Scientist: What surface does this minibinder cover on its target, a house-cleaning NTP pyrophosphatase from Actinomycetes?

The target sequence is MDIEALSEQVEAVSAGYAAAFGIDRDEPWFLLKLQEEMGELTQAYLMLRGLARTKGRTSEERDAAFRAEVADVFCHVLLLARAHDVDLPAEIGRKWLSRLEVPCRLDPPGSGAPPGPA

The starting binder is GGRFDENPELYQAAKFMLSLQQKLAREGTPESDELASDVQYALQFLSLAAADDDEEIIEAMVKLIKELMKSPDLSPSELAKAIRDFVRENR

This is the structural model for those sequences.
């Protein structure tokens, strides 16, 4: 499933949730919810690494929780981007993927080393 | 889910801090930029307290923000300093 299809389906789920629970997804909601989900991800990461209380969870449950929070954060990025008409494939193409079009240098005048993955 | 959906006073406190951060960023001085960063850190601190179900921190922060919302004599910088000081005392 591509990003545009995911964004559309995630929006449908979020709008349905908001309608069912009387949540007003006003303009600041999207950014603030992303912030909240970052807190959830941080806590899940600390539990995964044994740096916070496990709250009675098994290692497998902590791993599953961490994976779920990564997905939750991504979904809230999709919602925020959609709310502001951000074309994520285009911005990723411009900001990140354009670096794949730079050939390996044979005669680097100012750098001396080819780019490596970060 | 989440605390911001279930607790309107907490969500209003978060919106106040975001609005304050925006006002400080518009001023564009080195001091106001530093204070805007302090407010952003406070939002992260609140999000972590919410994730940890730290009711004492949540209630104390909501109480502070409600008091600040009722303080028309305080500048954005003074409001931000109060929030910064709360976070420093409660980390």
């Amino acid at each position: 499933m591509d990003i545009e299809a995911l964004s559309e389906q995630v929006e449908a789920v979020s709008a349905g949730y908001a309608a069912a629970f009387g949540i007003d997804r006003d303009e600041p909601w999207f950014l603030l919810k992303l912030q909240e989900e970052m807190g959830e991800l941080t806590q899940a990461y600390l539990m995964l690494r044994g740096l916070a209380r496990t709250k009675g969870r098994t290692s497998e449950e902590r791993d599953a929780a961490f994976r779920a929070e990564v997905a939750d954060v991504f979904c809230h990025v999709l919602l925020l981007a959609r709310a502001h008409d951000v074309d994520l494939p285009a911005e990723i193409g411009r900001k990140w993927l354009s670096r794949l079009e730079v050939p390996c240098r044979l005669d680097p005048p100012g750098s001396g080393a080819p780019p490596g993955p970060a | 889910g989440g605390r911001f959906d279930e607790n309107p006073e907490l969500y209003q406190a978060a919106k106040f801090m975001l609005s304050l951060q925006q006002k400080l960023a518009r001023e564009g001085t080195p001091e106001s930029d530093e204070l805007a960063s302090d407010v952003q850190y406070a939002l992260q601190f609140l999000s972590l307290a919410a994730a940890d179900d730290d009711e004492e921190i949540i209630e104390a922060m909501v109480k502070l923000i409600k008091e600040l919302m009722k303080s028309p004599d305080l500048s954005p910088s003074e409001l931000a300093k109060a929030i910064r000081d709360f976070v420093r005392e409660n980390r």

Colleague: Mostly a helical stretch, running from the target's hydrophobic Pro28, Trp29, Leu31 and Leu32 past Glu36 to Gly39, Glu40 and Thr42. All structures and binding outcomes here are computer predictions, not measurements.

Scientist: The first step gives the binder asparagine in place of Gly2, glutamate in place of Gln44 and valine in place of Ile65. What happens?

Colleague: Gly2 grazes the target's Lys33 and Glu36, Gln44 grazes its Gln35, and Ile65 has no lasting contact. Predicted affinity rises, making this the working design. Asn2 adds a faint touch on target Tyr17, too little to explain the gain.

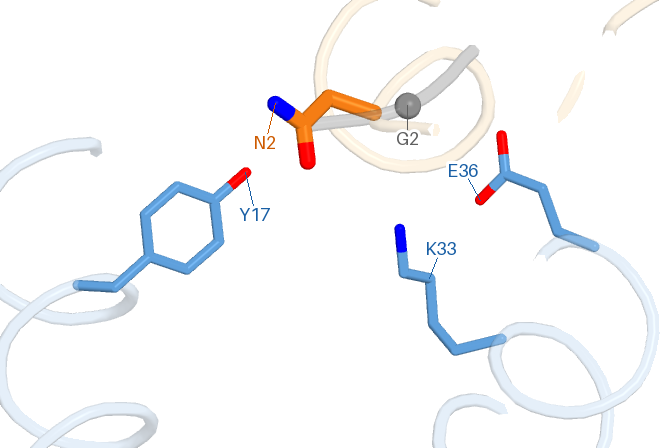
Asparagine (orange) in place of Gly2 (gray), near target Tyr17, Lys33 and Glu36 (blue). Here and below, any dashes link polar atoms that lie close in one sampled model; the text follows the consensus of the predictions, so the two can differ.

Scientist: What about tyrosine in place of Phe4, glutamine in place of Glu6 and glycine in place of Asp73?

Colleague: Only Phe4 touches the target, lying against its Leu32 and Glu36, with a backbone hydrogen bond to the latter. The variant ranks better and is carried forward. Tyr4 keeps those contacts, and binder Ala51 now meets target Gln43, but no single change can be credited.

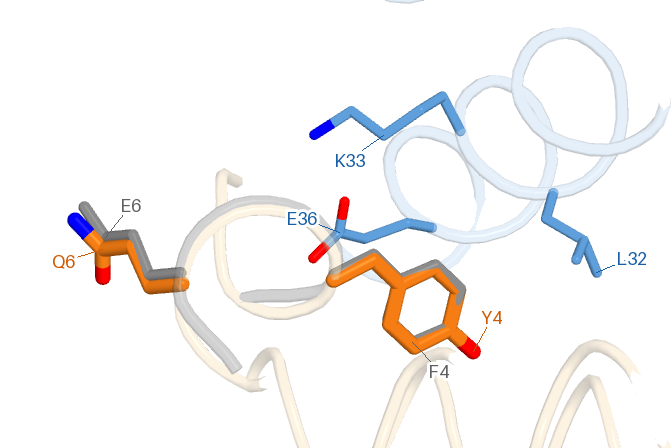
Tyrosine in place of Phe4 and glutamine in place of Glu6, with target Leu32, Lys33 and Glu36.

Scientist: And glycine in place of Asp53?

Colleague: This loop aspartate only brushes target Lys55. The change is predicted to be tolerated, without gain, so it is not kept. Glycine loses that touch, which probably contributes little here.

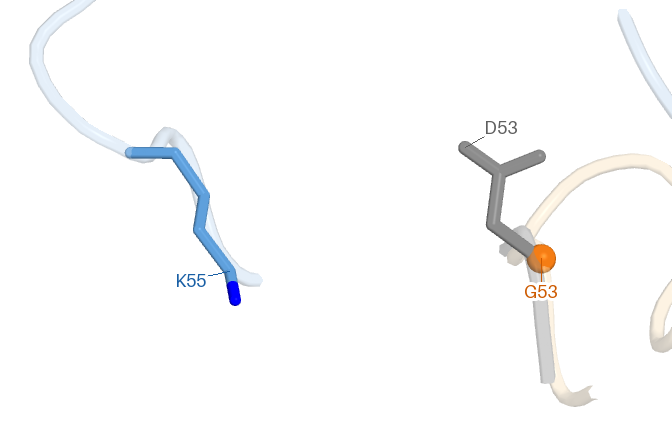
Glycine in place of Asp53, near target Lys55.

Scientist: How does leucine in place of Ala51 fare?

Colleague: Ala51, in the binder's second helix, rests on the target's Glu40 and Gln43 and has a backbone hydrogen bond with its Lys55. Predicted affinity falls sharply, so alanine stays. Leucine sits on target Gly39 and Glu40, while binder Leu48 loses target Gly39 and Thr42. The extra bulk seems to displace its neighbor.

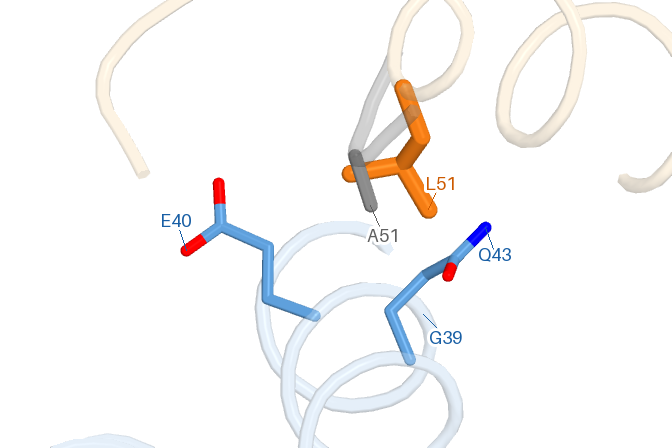
Leucine in place of Ala51, with target Gly39, Glu40 and Gln43.

Scientist: Suppose we have isoleucine in place of Tyr4, and tyrosine in place of both Ser47 and Ala50?

Colleague: Tyr4 holds target Leu32 and Glu36, Ser47 skims target Gln35, Glu36 and Gly39, and Ala50 skims target Glu40. This comes out far behind in the prediction and is dropped. Both new tyrosines reach Glu36, but Ile4 loses its packing and backbone bond there. The rings may compete for that spot, though the changes aren't separated.

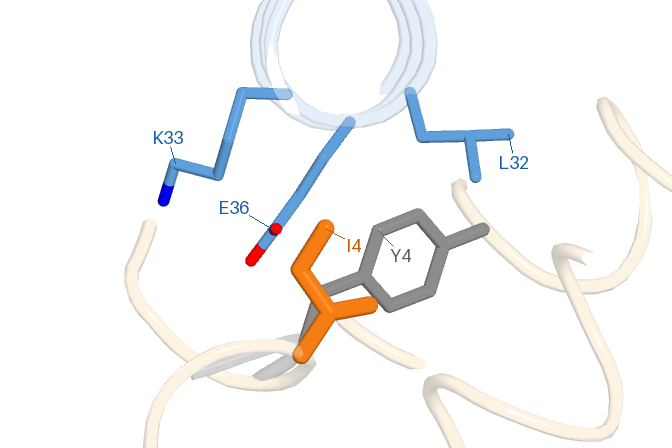
Isoleucine in place of Tyr4, with target Leu32, Lys33 and Glu36.

Scientist: What does proline in place of Ser47 do?

Colleague: That serine, in the second helix, has only glancing contact with target Gln35, Glu36 and Gly39. The change is predicted to improve binding and joins the working design. Pro47 settles against Gln35 and Glu36, although binder Lys15 leaves target Leu32. Proline often strains a helix, but here its compact ring probably fills space that serine leaves open.

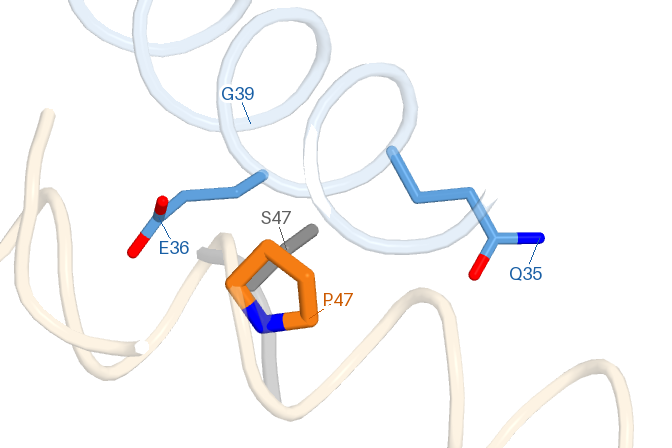
Proline in place of Ser47, with target Gln35, Glu36 and Gly39.

Scientist: Then leucine in place of Tyr4, glutamine in place of Leu43 and isoleucine in place of Leu48?

Colleague: Tyr4 covers target Leu32 and Glu36, Leu43 grazes target Leu32 and Gln35, and Leu48 covers target Gly39 and Thr42. The variant ranks worse and is set aside. Leu4 keeps tyrosine's contacts and the new glutamine hydrogen-bonds to Gln35, but Ile48 hardly reaches Gly39, and binder Leu18 leaves Leu32. Lost packing may outweigh the new bond.

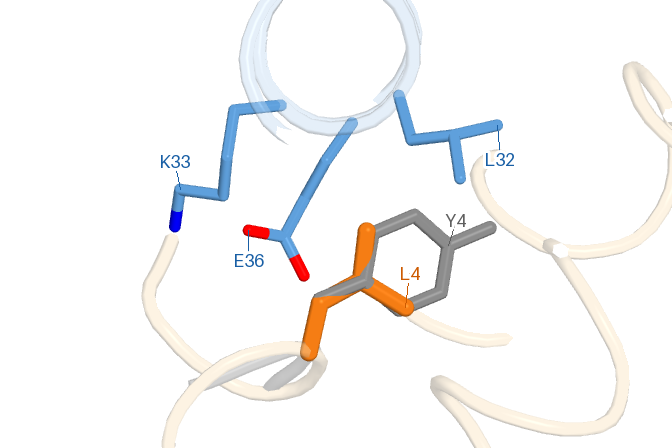
Leucine in place of Tyr4, with target Leu32, Lys33 and Glu36.

Scientist: And tryptophan in place of Tyr4, alone?

Colleague: The tyrosine reaches from the binder's opening loop onto target Leu32 and Glu36. The change is predicted to be severely damaging, so tyrosine remains. Tryptophan keeps the contacts and even hydrogen-bonds to Leu32's backbone, so contacts don't explain it. Perhaps the larger ring fits awkwardly.

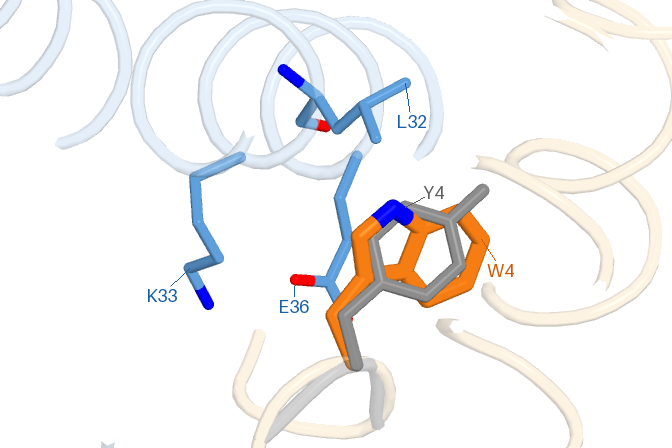
Tryptophan in place of Tyr4, with target Leu32, Lys33 and Glu36.

Scientist: What of valine in place of Gly1, glutamate in place of Arg3 and tryptophan in place of Leu18?

Colleague: Backbone hydrogen bonds link Gly1 to target Lys33 and Glu37, and Arg3 to target Glu36. Leu18, in the first helix, nestles against target Leu31 and Leu32. Predicted affinity falls steeply, and nothing is kept. Glu3 retains its bond, but Val1 loses glycine's. Trp18 trades Leu31 for target Pro28, and binder Ala14 leaves Leu32, suggesting crowding as well as a loosened loop.

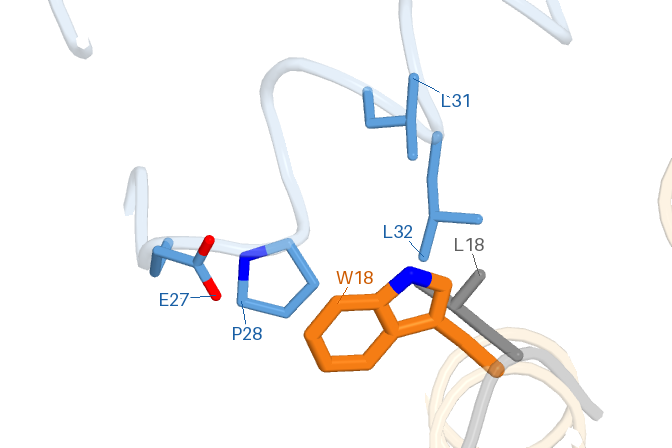
Tryptophan in place of Leu18, with target Pro28, Leu31 and Leu32.

Scientist: How about alanine in place of Tyr4, arginine in place of Lys15 and isoleucine in place of Leu18?

Colleague: Tyr4 and Leu18 share target Leu32, while Lys15 touches target Pro28 and forms a salt bridge with target Asp26. This ranks far worse and is discarded. No reliable bound arrangement emerges, so the new contacts are unknown. Poorer cover of Leu32 is one possible cause.

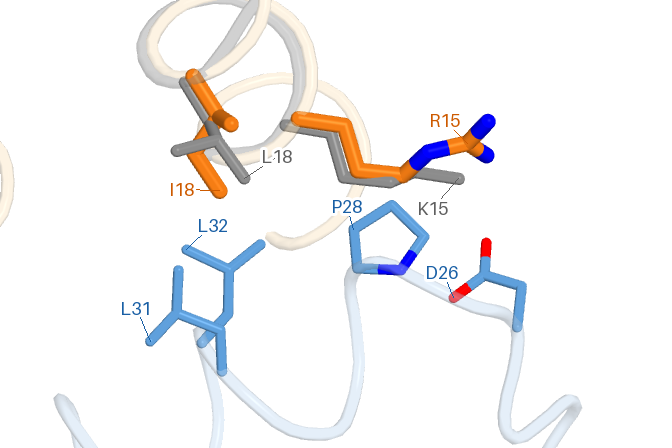
Isoleucine in place of Leu18 and arginine in place of Lys15, laid onto the working design's pose by target Asp26, Pro28, Leu31 and Leu32.

Scientist: What happens with lysine in place of Arg3, phenylalanine in place of Tyr4 and methionine in place of Leu48?

Colleague: Arg3 and Tyr4 make backbone hydrogen bonds with target Glu36, the tyrosine also lies on target Leu32, and Leu48 spans target Gly39 and Thr42. The trio is predicted to impair binding greatly and is not adopted. Lys3 and Phe4 preserve the old contacts, but Met48 misses Gly39, and binder Asp53 loses a salt bridge that it now makes with target Lys55 in the working design. Flexible methionine may seat the second helix less well, though the other changes could matter too.

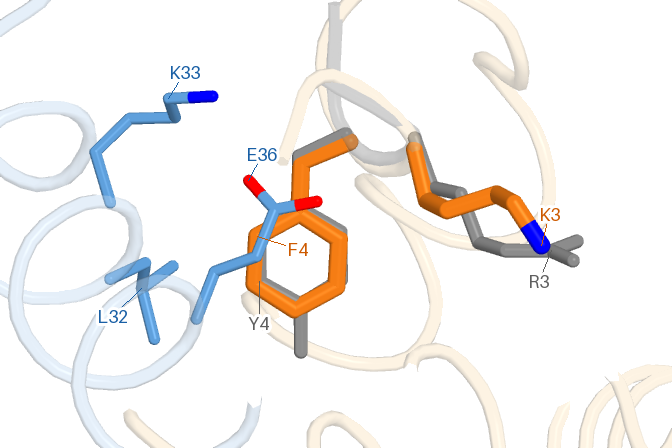
Phenylalanine in place of Tyr4 and lysine in place of Arg3, with target Leu32, Lys33 and Glu36.

Scientist: And arginine in place of Glu89?

Colleague: Glu89, in the fourth helix, has no persistent target contact. The prediction is about level, so glutamate stays. Arginine finds no partner either, which is probably why reversing the charge matters little.

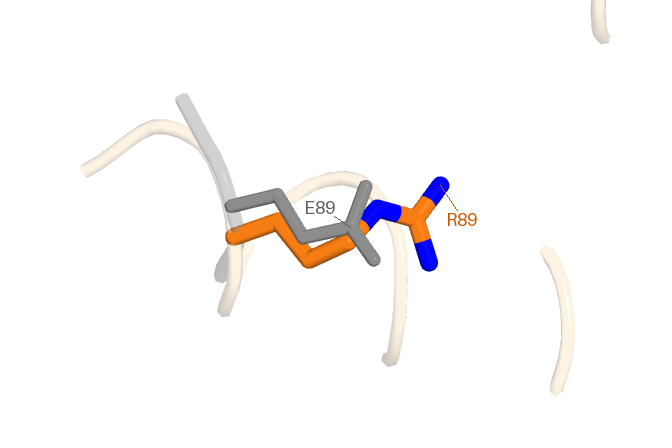
Arginine in place of Glu89, with no target residue close enough to draw.

Scientist: Now histidine in place of Tyr11, arginine in place of Leu18 and glutamine in place of Leu48?

Colleague: Tyr11, in the first helix, lies against target Trp29 and Leu32, and hydrogen-bonds to target Asp26 and the Trp29 backbone. Leu18 covers target Leu31 and Leu32, and Leu48 target Gly39 and Thr42. The variant comes out far behind in the prediction, so the working design stands. Its placement on the target is too uncertain to read contacts from. Putting polar or charged groups at three packing positions plausibly weakens the hydrophobic center of the interface.

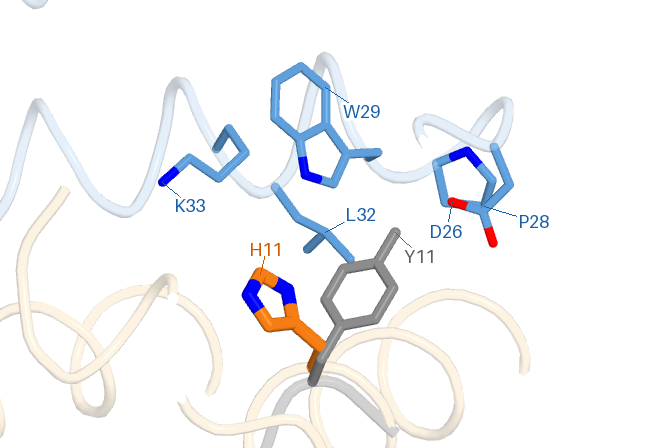
Histidine in place of Tyr11, laid onto the working design's pose by target Asp26, Trp29 and Leu32.

Scientist: What does glutamine in place of Tyr4 do by itself?

Colleague: It removes the ring lying across target Leu32 and Glu36. Predicted affinity falls a long way, and tyrosine is retained. Gln4 still touches both, keeps the backbone bond and reaches target Lys33, while binder Asp5 loses its packing there. A flexible polar chain probably covers this patch less well than a flat ring of tyrosine's size.

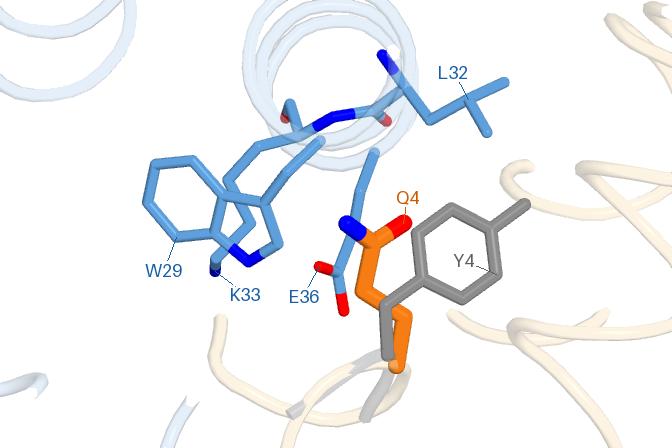
Glutamine in place of Tyr4, with target Trp29, Leu32, Lys33 and Glu36.

Scientist: How about glutamate in place of Lys23?

Colleague: The binder's Lys23 belongs to the first helix but makes no lasting contact with the target. The variant ranks about the same and is not carried forward. Glutamate also stays clear of the target, so the charge here seems unimportant.

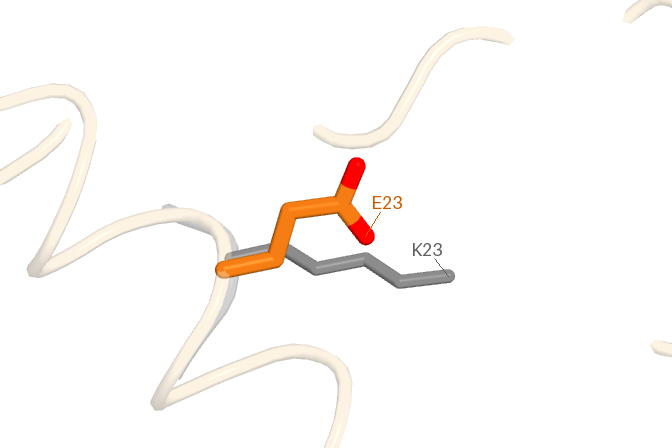
Glutamate in place of Lys23, with no target residue within drawing range.

Scientist: And leucine in place of Ser19?

Colleague: Although it follows binder Leu18, Ser19 has no regular partner on the target. Predicted affinity is essentially unchanged, so serine stays. Leucine gains no contact, and a hydrophobic side chain presumably adds little with nothing to bury against.

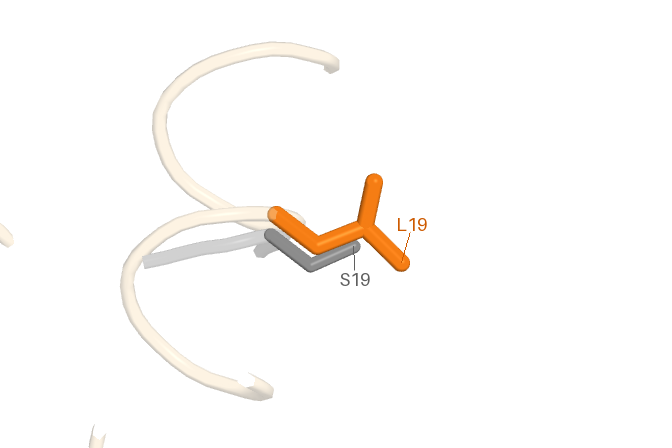
Leucine in place of Ser19, with no target residue near enough to show.

Scientist: What about phenylalanine in place of Tyr11, leucine in place of Ala51 and glutamate in place of Asp53?

Colleague: Tyr11 hydrogen-bonds to target Asp26 and Trp29, Ala51 sits against target Glu40 and Gln43, and Asp53 pairs with target Lys55. This step is predicted to be very damaging and is dropped. Glu53 keeps the salt bridge, and Phe11 keeps the ring's packing but, lacking a hydroxyl, loses both hydrogen bonds. Leu51 meets target Gly39 and Gln43, while binder Pro47, Leu48 and Asp52 each lose a contact. That echoes the apparent crowding from leucine alone, and the missing hydroxyl may add to it.

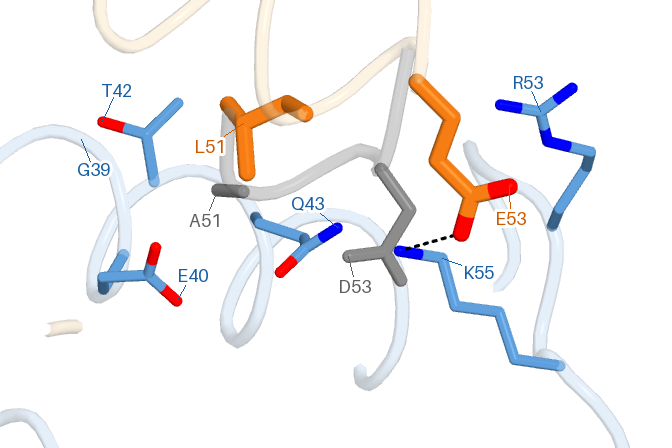
Leucine in place of Ala51 and glutamate in place of Asp53, with target Gly39, Glu40, Thr42, Gln43, Arg53 and Lys55.

Scientist: And leucine in place of Tyr4, phenylalanine in place of Tyr11 and alanine in place of Asp52?

Colleague: Both tyrosines lie on target Leu32, with Tyr11 also bonded to target Asp26 and Trp29. Asp52 hydrogen-bonds to target Gln43 and holds target Arg53 through a salt bridge and a backbone bond. The variant ranks far worse and is not kept. Leu4 and Phe11 maintain the packing, but Tyr11's hydrogen bonds vanish and Ala52 merely brushes Gln43. The lost polar links are a likely cause, though no change is isolated.

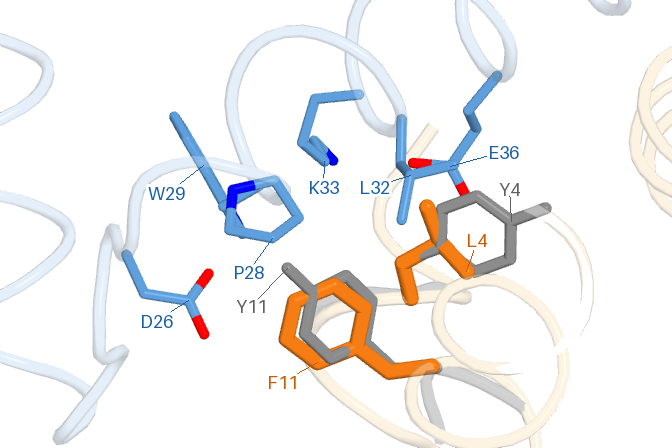
Leucine in place of Tyr4 and phenylalanine in place of Tyr11, with target Asp26, Trp29, Leu32, Lys33 and Glu36.

Scientist: Which design is best overall?

Colleague: The one from the proline step, which ranks far better than the start and has a confidently predicted interface. It carries Asn2, Tyr4, Gln6, Glu44, Pro47, Val65 and Gly73.

Its sequence is GNRYDQNPELYQAAKFMLSLQQKLAREGTPESDELASDVQYALEFLPLAAADDDEEIIEAMVKLVKELMKSPGLSPSELAKAIRDFVRENR

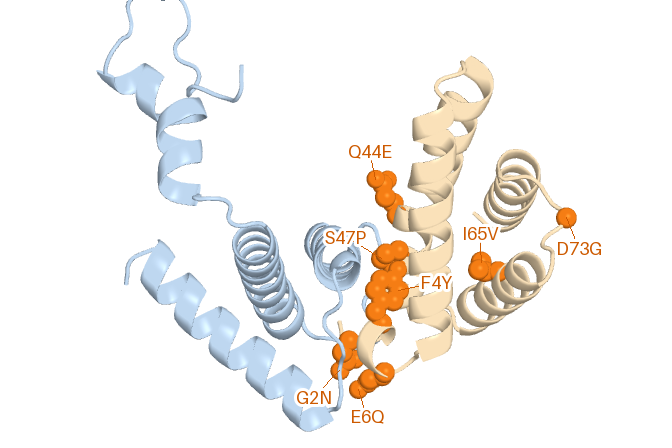
The final complex, with the target pale blue, the binder pale orange and side chains that differ from the start as orange spheres.

Scientist: So what does this target want from a binder?

Colleague: The predictions favor close cover of target Leu32 by binder Tyr4, Tyr11, Ala14 and Leu18. Position 4 does best with a tyrosine-sized ring, since tryptophan and glutamine each rank far worse alone. Along the second helix, they favor compact Pro47, leucine at 48 and a small alanine at 51.

Polar links surround this packing. The binder's opening loop makes backbone bonds, Asp5 pairs with target Lys33, Tyr11 and Lys15 engage target Asp26, and Asp52 pairs with target Arg53, though none is tested alone. The predictions argue against bulk at binder position 51 and, less firmly because those changes come in groups, against replacing Tyr11, Leu18 or Leu48. Single changes away from the interface make little predicted difference.